The target, a DUF4440 domain-containing protein from Aquimarina: MNAVDTIKELDHNWVQNYFNTDQKAFASYLHDDFTYTSNDYVFQKKEYLKHVALGKISVSAFDEEDIEITDFGYTALCKARVKNNTSKSDSQHKEFTLVWHFSGDEWKAIALYDNE

The starting design, a 93-residue minibinder: SEEEEEEEEEEIKEKYEELEELLENGEGGGPELVESFVELVIAELKFHGRDVNPEEIVKSIKKMSLKVLVRLAEFQVEYYKREEERRRRAARQ

A model of the two together, with the target as the first chain:
């Protein structure tokens, strides 16, 4: 199975664990060195998970309107464009860049970036 | 053939060395890092028998922010070095 198809499945399952409020399963997809970057904030894995659990950070990839995955060998880039449907009225789209890493015999997410 | 594979592996090793040098010298931005990473990715995918679309690879890399590109490049170099060390240990037994 090629890396693109594998990562599509991983991304889907990761988002489903968020919706099912299975925090342990959700966290298991993240590399130990995972970082979240949004605007001027950078969170390590533990702090990111805490904010997600408290509902302060949503997992927007679950509203995938447009997903582009590029295989780089030992890393892969998953770029998703989703409609921002919280409070803000201007119906702006939000773009995410999720980086996956092949760590031995499995893929783990190592970075999540908000574009702008 | 084994000789062709060894030549390709050496070429890939040289590309990793070039990329690592760019990262270490603080050249984390600009066209040289983009070009070096693009060349490395294409070579790696071809060596492993994967489908390669160079235009799509270039487009994807050029869309990256500098932070993402540097992070990806650093991680690929670190992984390659771990795999190289693992192979050397296995050969020594």
């Amino acid at each position: 199975m090629n890396a693109v198809d594998t990562i599509k499945e991983l991304d889907h399952n990761w988002v489903q664990n968020y919706f099912n409020t299975d925090q342990k399963a959700f966290a298991s997809y993240l590399h130990d060195d995972f970082t979240y970057t949004s605007n001027d904030y950078v969170f390590q894995k533990k702090e990111y998970l805490k904010h997600v659990a408290l509902g302060k950070i949503s997992v927007s990839a679950f509203d995938e309107e447009d997903i582009e995955i590029t295989d780089f060998g030992y890393t892969a880039l998953c770029k998703a464009r989703v409609k921002n449907n919280t409070s803000k009225s201007d119906s702006q789209h939000k773009e995410f860049t999720l980086v996956w890493h092949f760590s031995g015999d499995e893929w783990k997410a190592i970075a999540l970036y908000d574009n702008e | 053939s084994e000789e062709e594979e060894e030549e390709e592996e050496e070429e890939i090793k040289e590309k990793y060395e070039e990329l690592e040098e760019l990262l270490e010298n603080g050249e984390g931005g600009g066209p040289e890092l983009v070009e070096s990473f693009v060349e490395l990715v294409i070579a790696e995918l071809k060596f492993h028998g994967r489908d390669v679309n160079p235009e799509e690879i270039v487009k994807s890399i050029k869309k990256m922010s500098l932070k993402v590109l540097v992070r990806l490049a650093e991680f690929q170099v670190e992984y390659y070095k771990r795999e190289e060390e693992r192979r050397r240990r296995a050969a020594r037994q």

The site centred on the target's Phe72–Tyr74 loop and the strands beside it, extending to His101, Ile110 and Tyr113. The binder covered this surface with helices 2, 3 and 4. All structures and outcomes here were computed rather than measured, with effects on binding inferred from how the modelled interfaces rated. Each mutant was built on the running best and compared with it.

S60T, in helix 3, left predicted affinity about the same. Like serine, threonine hydrogen-bonded to target Thr70 and rested against it, so the shared hydroxyl probably did the same job. A salt bridge from binder Lys63 to target Glu68 disappeared, while contacts formed elsewhere with target Phe72 and Ser103. The starting design remained the running best.

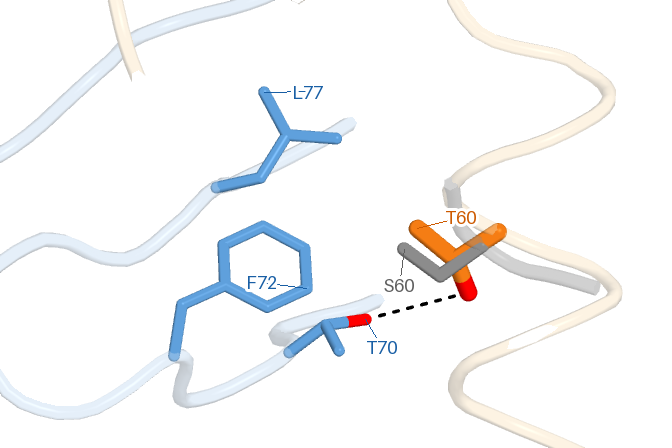
S60T beside target Thr70, Phe72 and Leu77, with the old side chain gray, the new one orange and target residues blue. The close-ups each come from a single predicted structure, whose polar contacts are dashed; a bond that most other predictions lack is treated as absent in the text.

With E44P, in helix 2, predicted affinity decreased. Binder Glu44 had leaned on target Tyr74, and the mutant could not be placed reliably on the target. Proline lacks a backbone amide hydrogen and may have distorted the helix.

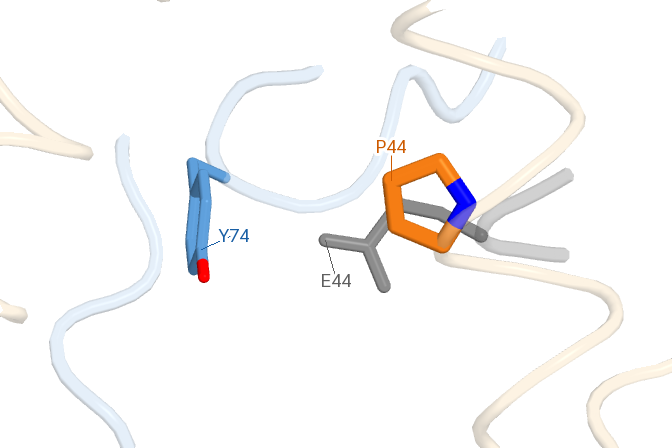
E44P beside target Tyr74.

F37I, also in helix 2, decreased predicted affinity. Binder Phe37 had been part of a nonpolar cluster around target Phe72. The mutant's binding mode was uncertain, but a shorter, branched side chain plausibly could not replace the contact between aromatic rings.

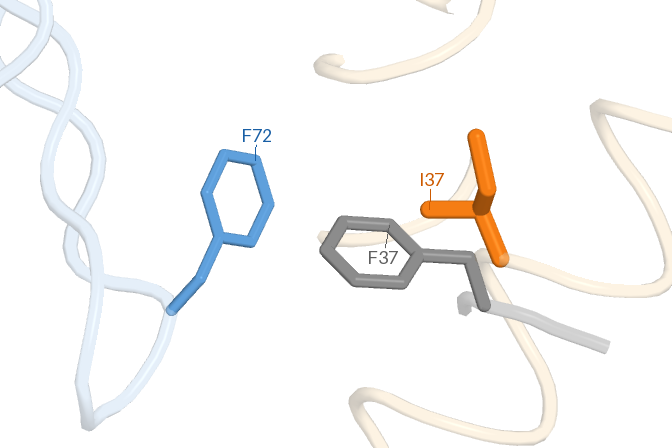
F37I with target Phe72.

V68A+L72R, in helix 4, brought a large decrease in predicted affinity. Binder Val68 had touched target Tyr113, while binder Leu72 had nestled among target Phe72, Thr75 and Val99. No dependable complex emerged. Burying arginine's charge in that largely nonpolar patch was a likely cost, although the replacements were not tested separately.

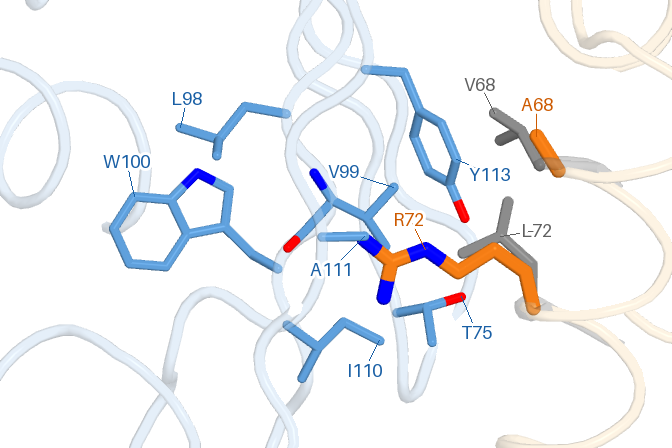
V68A+L72R overlaid on the earlier pose, near target Thr75, Val99, Ile110 and Tyr113.

After L45V, in helix 2, predicted affinity decreased. Binder Leu45 had lain against target Asp71, and the model did not settle on a position for the mutant. Valine is shorter and less suited to a helix, and either property could have mattered.

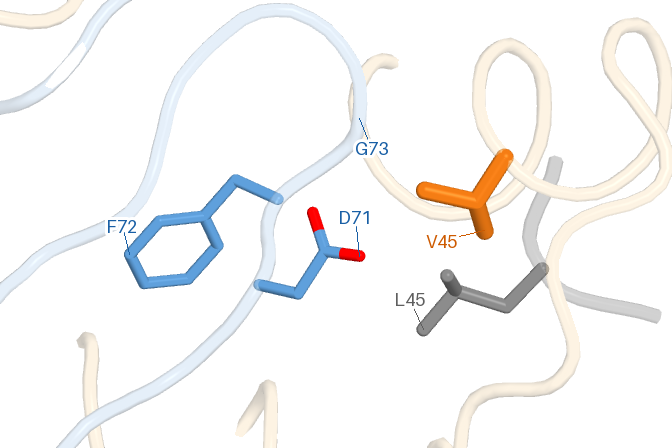
L45V near target Asp71, Phe72 and Gly73.

K63Q+V68A decreased predicted affinity. The pair removed the charge that binder Lys63, in helix 3, had offered target Glu68, and trimmed the side chain facing target Tyr113. Without a trustworthy arrangement of the chains, the new contacts were unknown, and neither replacement could be blamed alone.

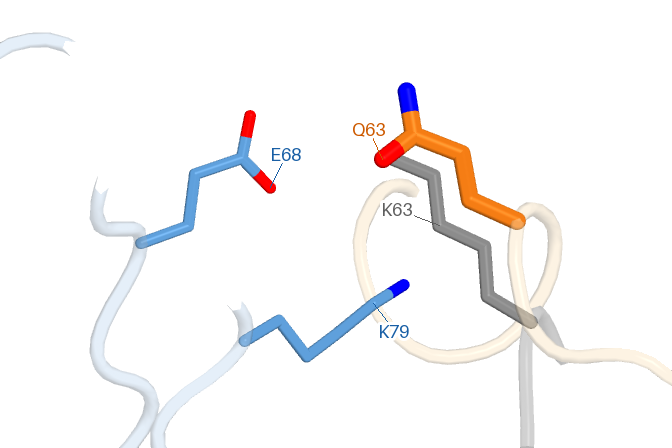
K63Q with target Glu68 and Lys79.

For L45Y+I61F, predicted affinity decreased. Binder Leu45 had met target Asp71, and Ile61 of binder helix 3 had met target Phe72. The larger aromatic side chains may have crowded this part of the site, though the mutant's placement was too doubtful to show it.

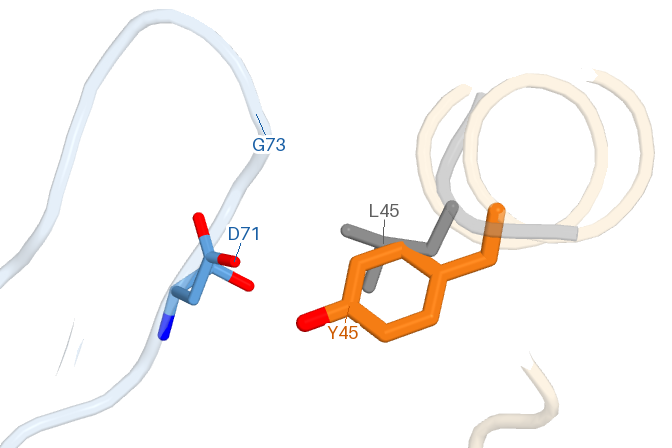
L45Y superimposed on the earlier pose, beside target Asp71 and Gly73.

I61H+Q76Y led to a decrease in predicted affinity. Histidine put a polar ring where isoleucine had contacted target Phe72, and tyrosine replaced the helix 4 amide that had hydrogen-bonded to target Thr75. Either could have been unfavorable, and no clear binding geometry was found. The starting design was still the running best.

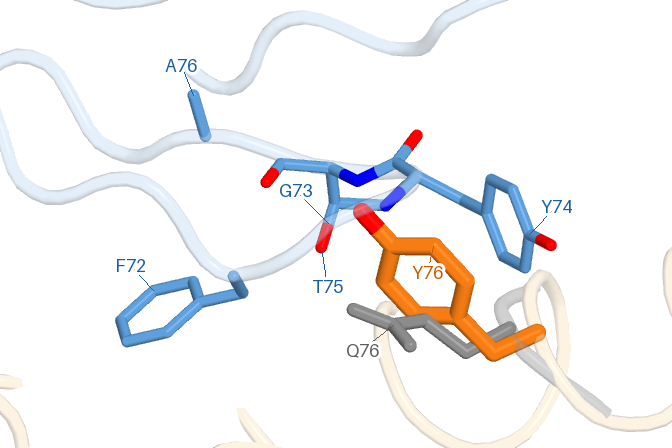
Q76Y laid onto the earlier pose, along target Phe72 through Ala76.

With E56K+Q76N, predicted affinity increased. In helix 3, binder Glu56 had made no lasting contact, whereas Lys56 hydrogen-bonded to the backbone of target Ile69 and lay along target Thr70. Binder Asn76 kept the hydrogen bond to target Thr75, fitted against that residue and also bonded to the backbone of target Tyr74. Both side chains can donate hydrogen bonds to exposed backbone carbonyls, so both may have helped. This mutant became the running best.

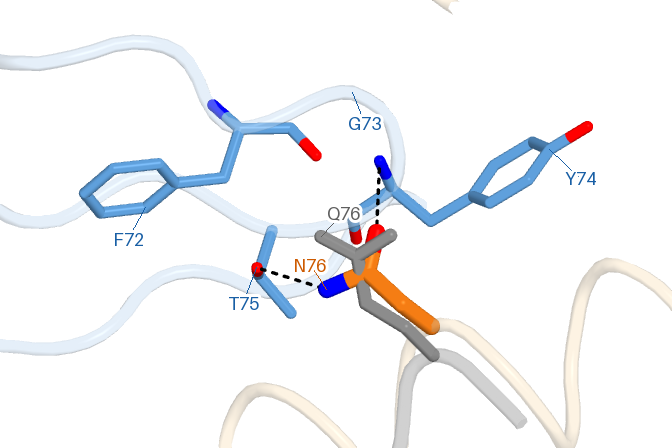
Q76N beside target Phe72, Gly73, Tyr74 and Thr75.

Y79G+R86E, in helix 4, increased predicted affinity. Binder Tyr79 had rested on target Tyr74, while Gly79 only grazed target Tyr74 and His101. Binder position 86 had no persistent contact before or after. Elsewhere, binder Glu44 settled against target Tyr74, and binder Asn76 gained hydrogen bonds to the backbone of target Phe72 and Thr75. The salt bridge to target Glu68 and the contact of binder Met64 with target Leu77 were lost. Removing the ring may have let the helix seat differently, but the charge reversal could also have contributed. Both replacements were carried forward.

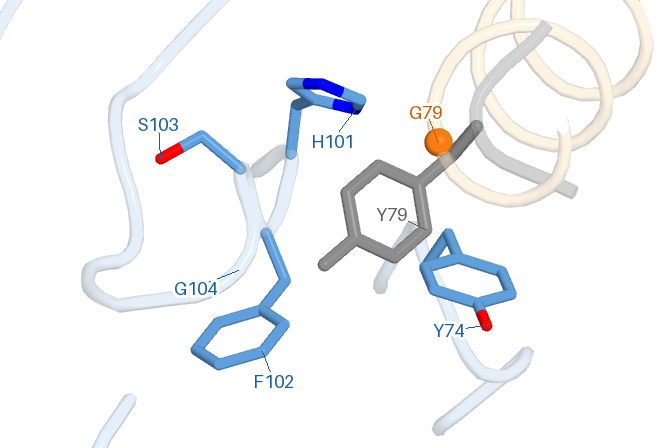
Y79G near target Tyr74, His101 and Ser103.

On making K56T+F75H, predicted affinity decreased sharply. Binder Lys56 had reached target Glu68, Thr70 and the Ile69 backbone, but threonine merely brushed Thr70. In helix 4, binder Phe75 had contacted target His101 and Ile110, and histidine retained only Ile110. Lost reach and lost nonpolar surface were both plausible causes.

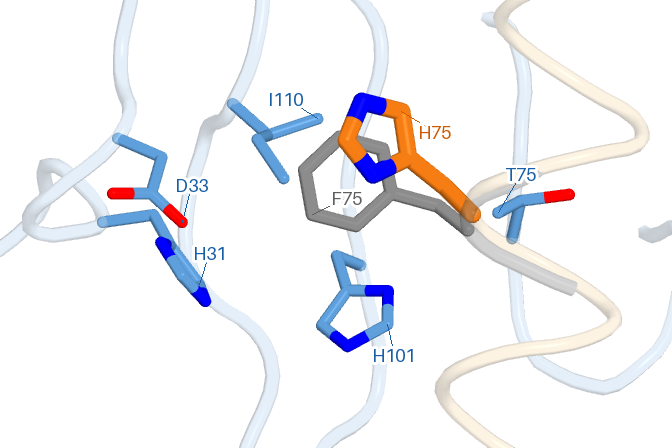
F75H among target His31, Asp33, Thr75, His101 and Ile110.

E44L+I61W decreased predicted affinity. Binder Leu44 still lay against target Tyr74, but Trp61 found no stable partner, giving up isoleucine's contact with target Phe72. Binder Arg71 and Asn76 lost hydrogen bonds to the target backbone, although binder Lys63 and Met64 regained contacts. Tryptophan may have been too bulky, but its effect was not isolated.

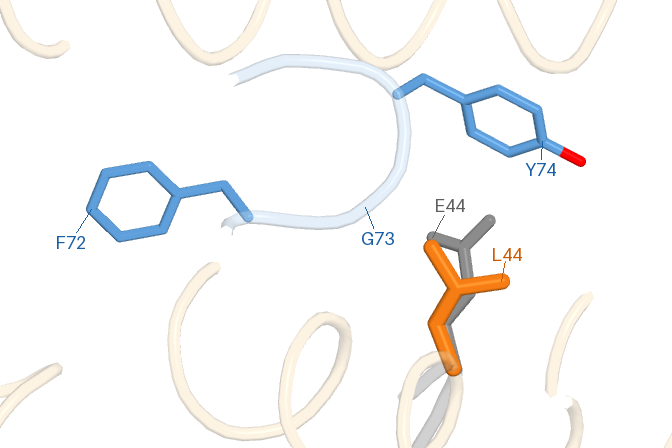
E44L next to target Phe72, Gly73 and Tyr74.

With K56I alone, predicted affinity decreased. Isoleucine scarcely reached target Thr70 and lost lysine's contact with target Glu68 and its bond to the target Ile69 backbone. Binder Arg71 also lost its backbone partners and binder Phe75 left target His101, although binder Lys63 recovered its salt bridge. The result suggested that position 56 needed a long hydrogen-bond donor, which glutamate, threonine and isoleucine could not supply.

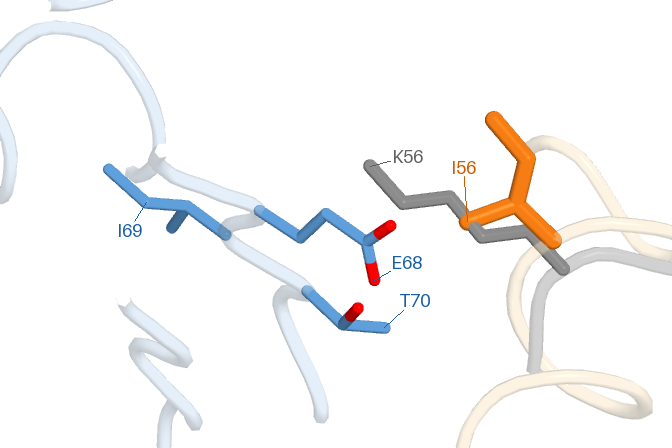
K56I alongside target Glu68, Ile69 and Thr70.

Y80S, in helix 4, made no appreciable difference to predicted affinity. Serine still touched target Tyr74. Binder Tyr16 lost its contact with that ring, while binder Glu78 gained one with target His101. The aromatic side chain at position 80 therefore seemed dispensable, but the running best stayed as it was.

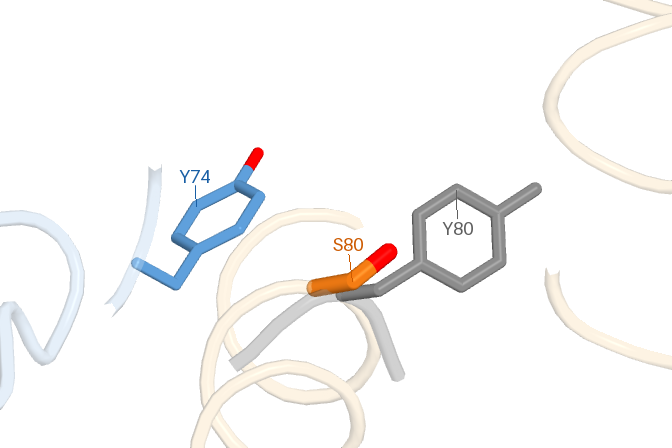
Y80S with target Tyr74.

L45N+F75N produced a steep decrease in predicted affinity. Small polar amides replaced the leucine against target Asp71 and the phenylalanine against target His101 and Ile110. The complex could no longer be modelled with confidence. Loss of hydrophobic packing was a reasonable explanation, with each position's share unknown.

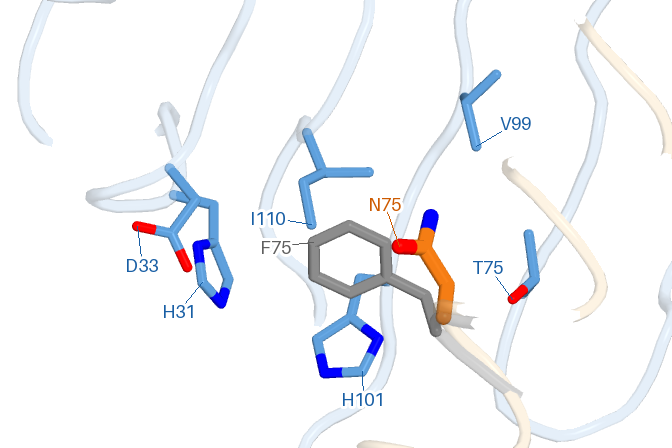
F75N near target His31, Thr75, Val99, His101 and Ile110.

Following V68Q, in helix 4, predicted affinity increased. Glutamine lay against target Tyr113, as valine had. Binder Met64 shifted from target Phe72 to Leu77, binder Asn76 gained packing against target Thr75, and binder Leu72 lost touch with target Val99. Glutamine's length and better fit to a helix may have helped, but the contacts did not clearly explain the gain. This mutant became the running best.

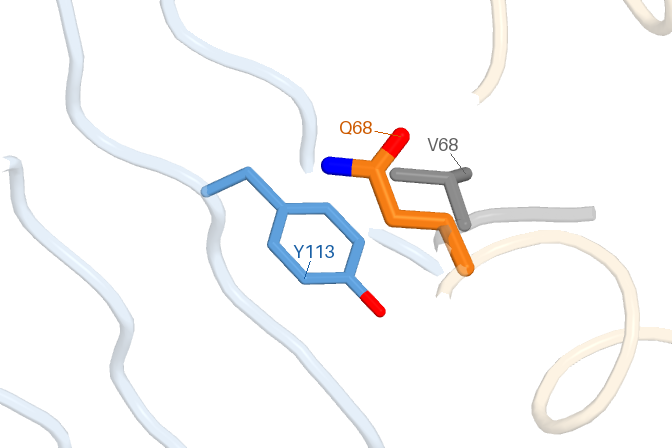
V68Q beside target Tyr113.

E78A, in helix 4, left predicted affinity essentially unchanged. Both glutamate and alanine only skimmed target His101, consistent with a peripheral position. Binder Glu44 lost a hydrogen bond to target Tyr74 without evident cost. The replacement was not kept.

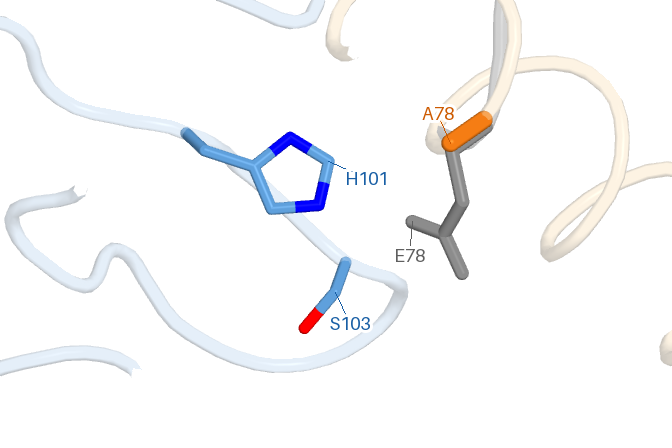
E78A near target His101 and Ser103.

The best design overall carried E56K+V68Q+Q76N+Y79G+R86E. Its interface was modelled with confidence, and its predicted affinity showed a large increase over the start.

Its sequence: SEEEEEEEEEEIKEKYEELEELLENGEGGGPELVESFVELVIAELKFHGRDVNPEKIVKSIKKMSLKQLVRLAEFNVEGYKREEEERRRAARQ

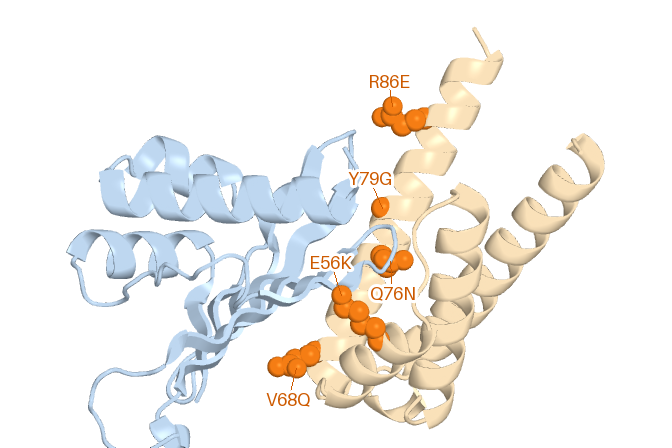
The whole final complex, with the target pale blue, the binder pale orange and side chains that differ from the start as orange spheres.

Taken together, the predictions favored a nonpolar cradle for target Phe72, formed by binder Phe37, Val41, Ile57, Ile61 and Leu72. They also favored keeping binder Leu45 against target Asp71 and binder Phe75 against target His31, His101 and Ile110. Around this core, the preferred design reached the target backbone with hydrogen-bond donors: binder Lys56 to target Ile69, binder Arg71 to target Asp33 and Ile110, and binder Asn76 to target Tyr74 and Thr75. Binder Arg50 paired with target Asp71, and glutamine was preferred to valine opposite target Tyr113.

Binder positions 60, 78 and 80 tolerated the changes tried, and Gly79 was favored together with Glu86. The predictions argued against proline at binder position 44 and against shorter, branched side chains at 37, 45 and 56. On the less direct evidence of paired replacements, they also disfavored rings at 61, alanine at 68, a charge at 72 and polar substitutes for Phe75.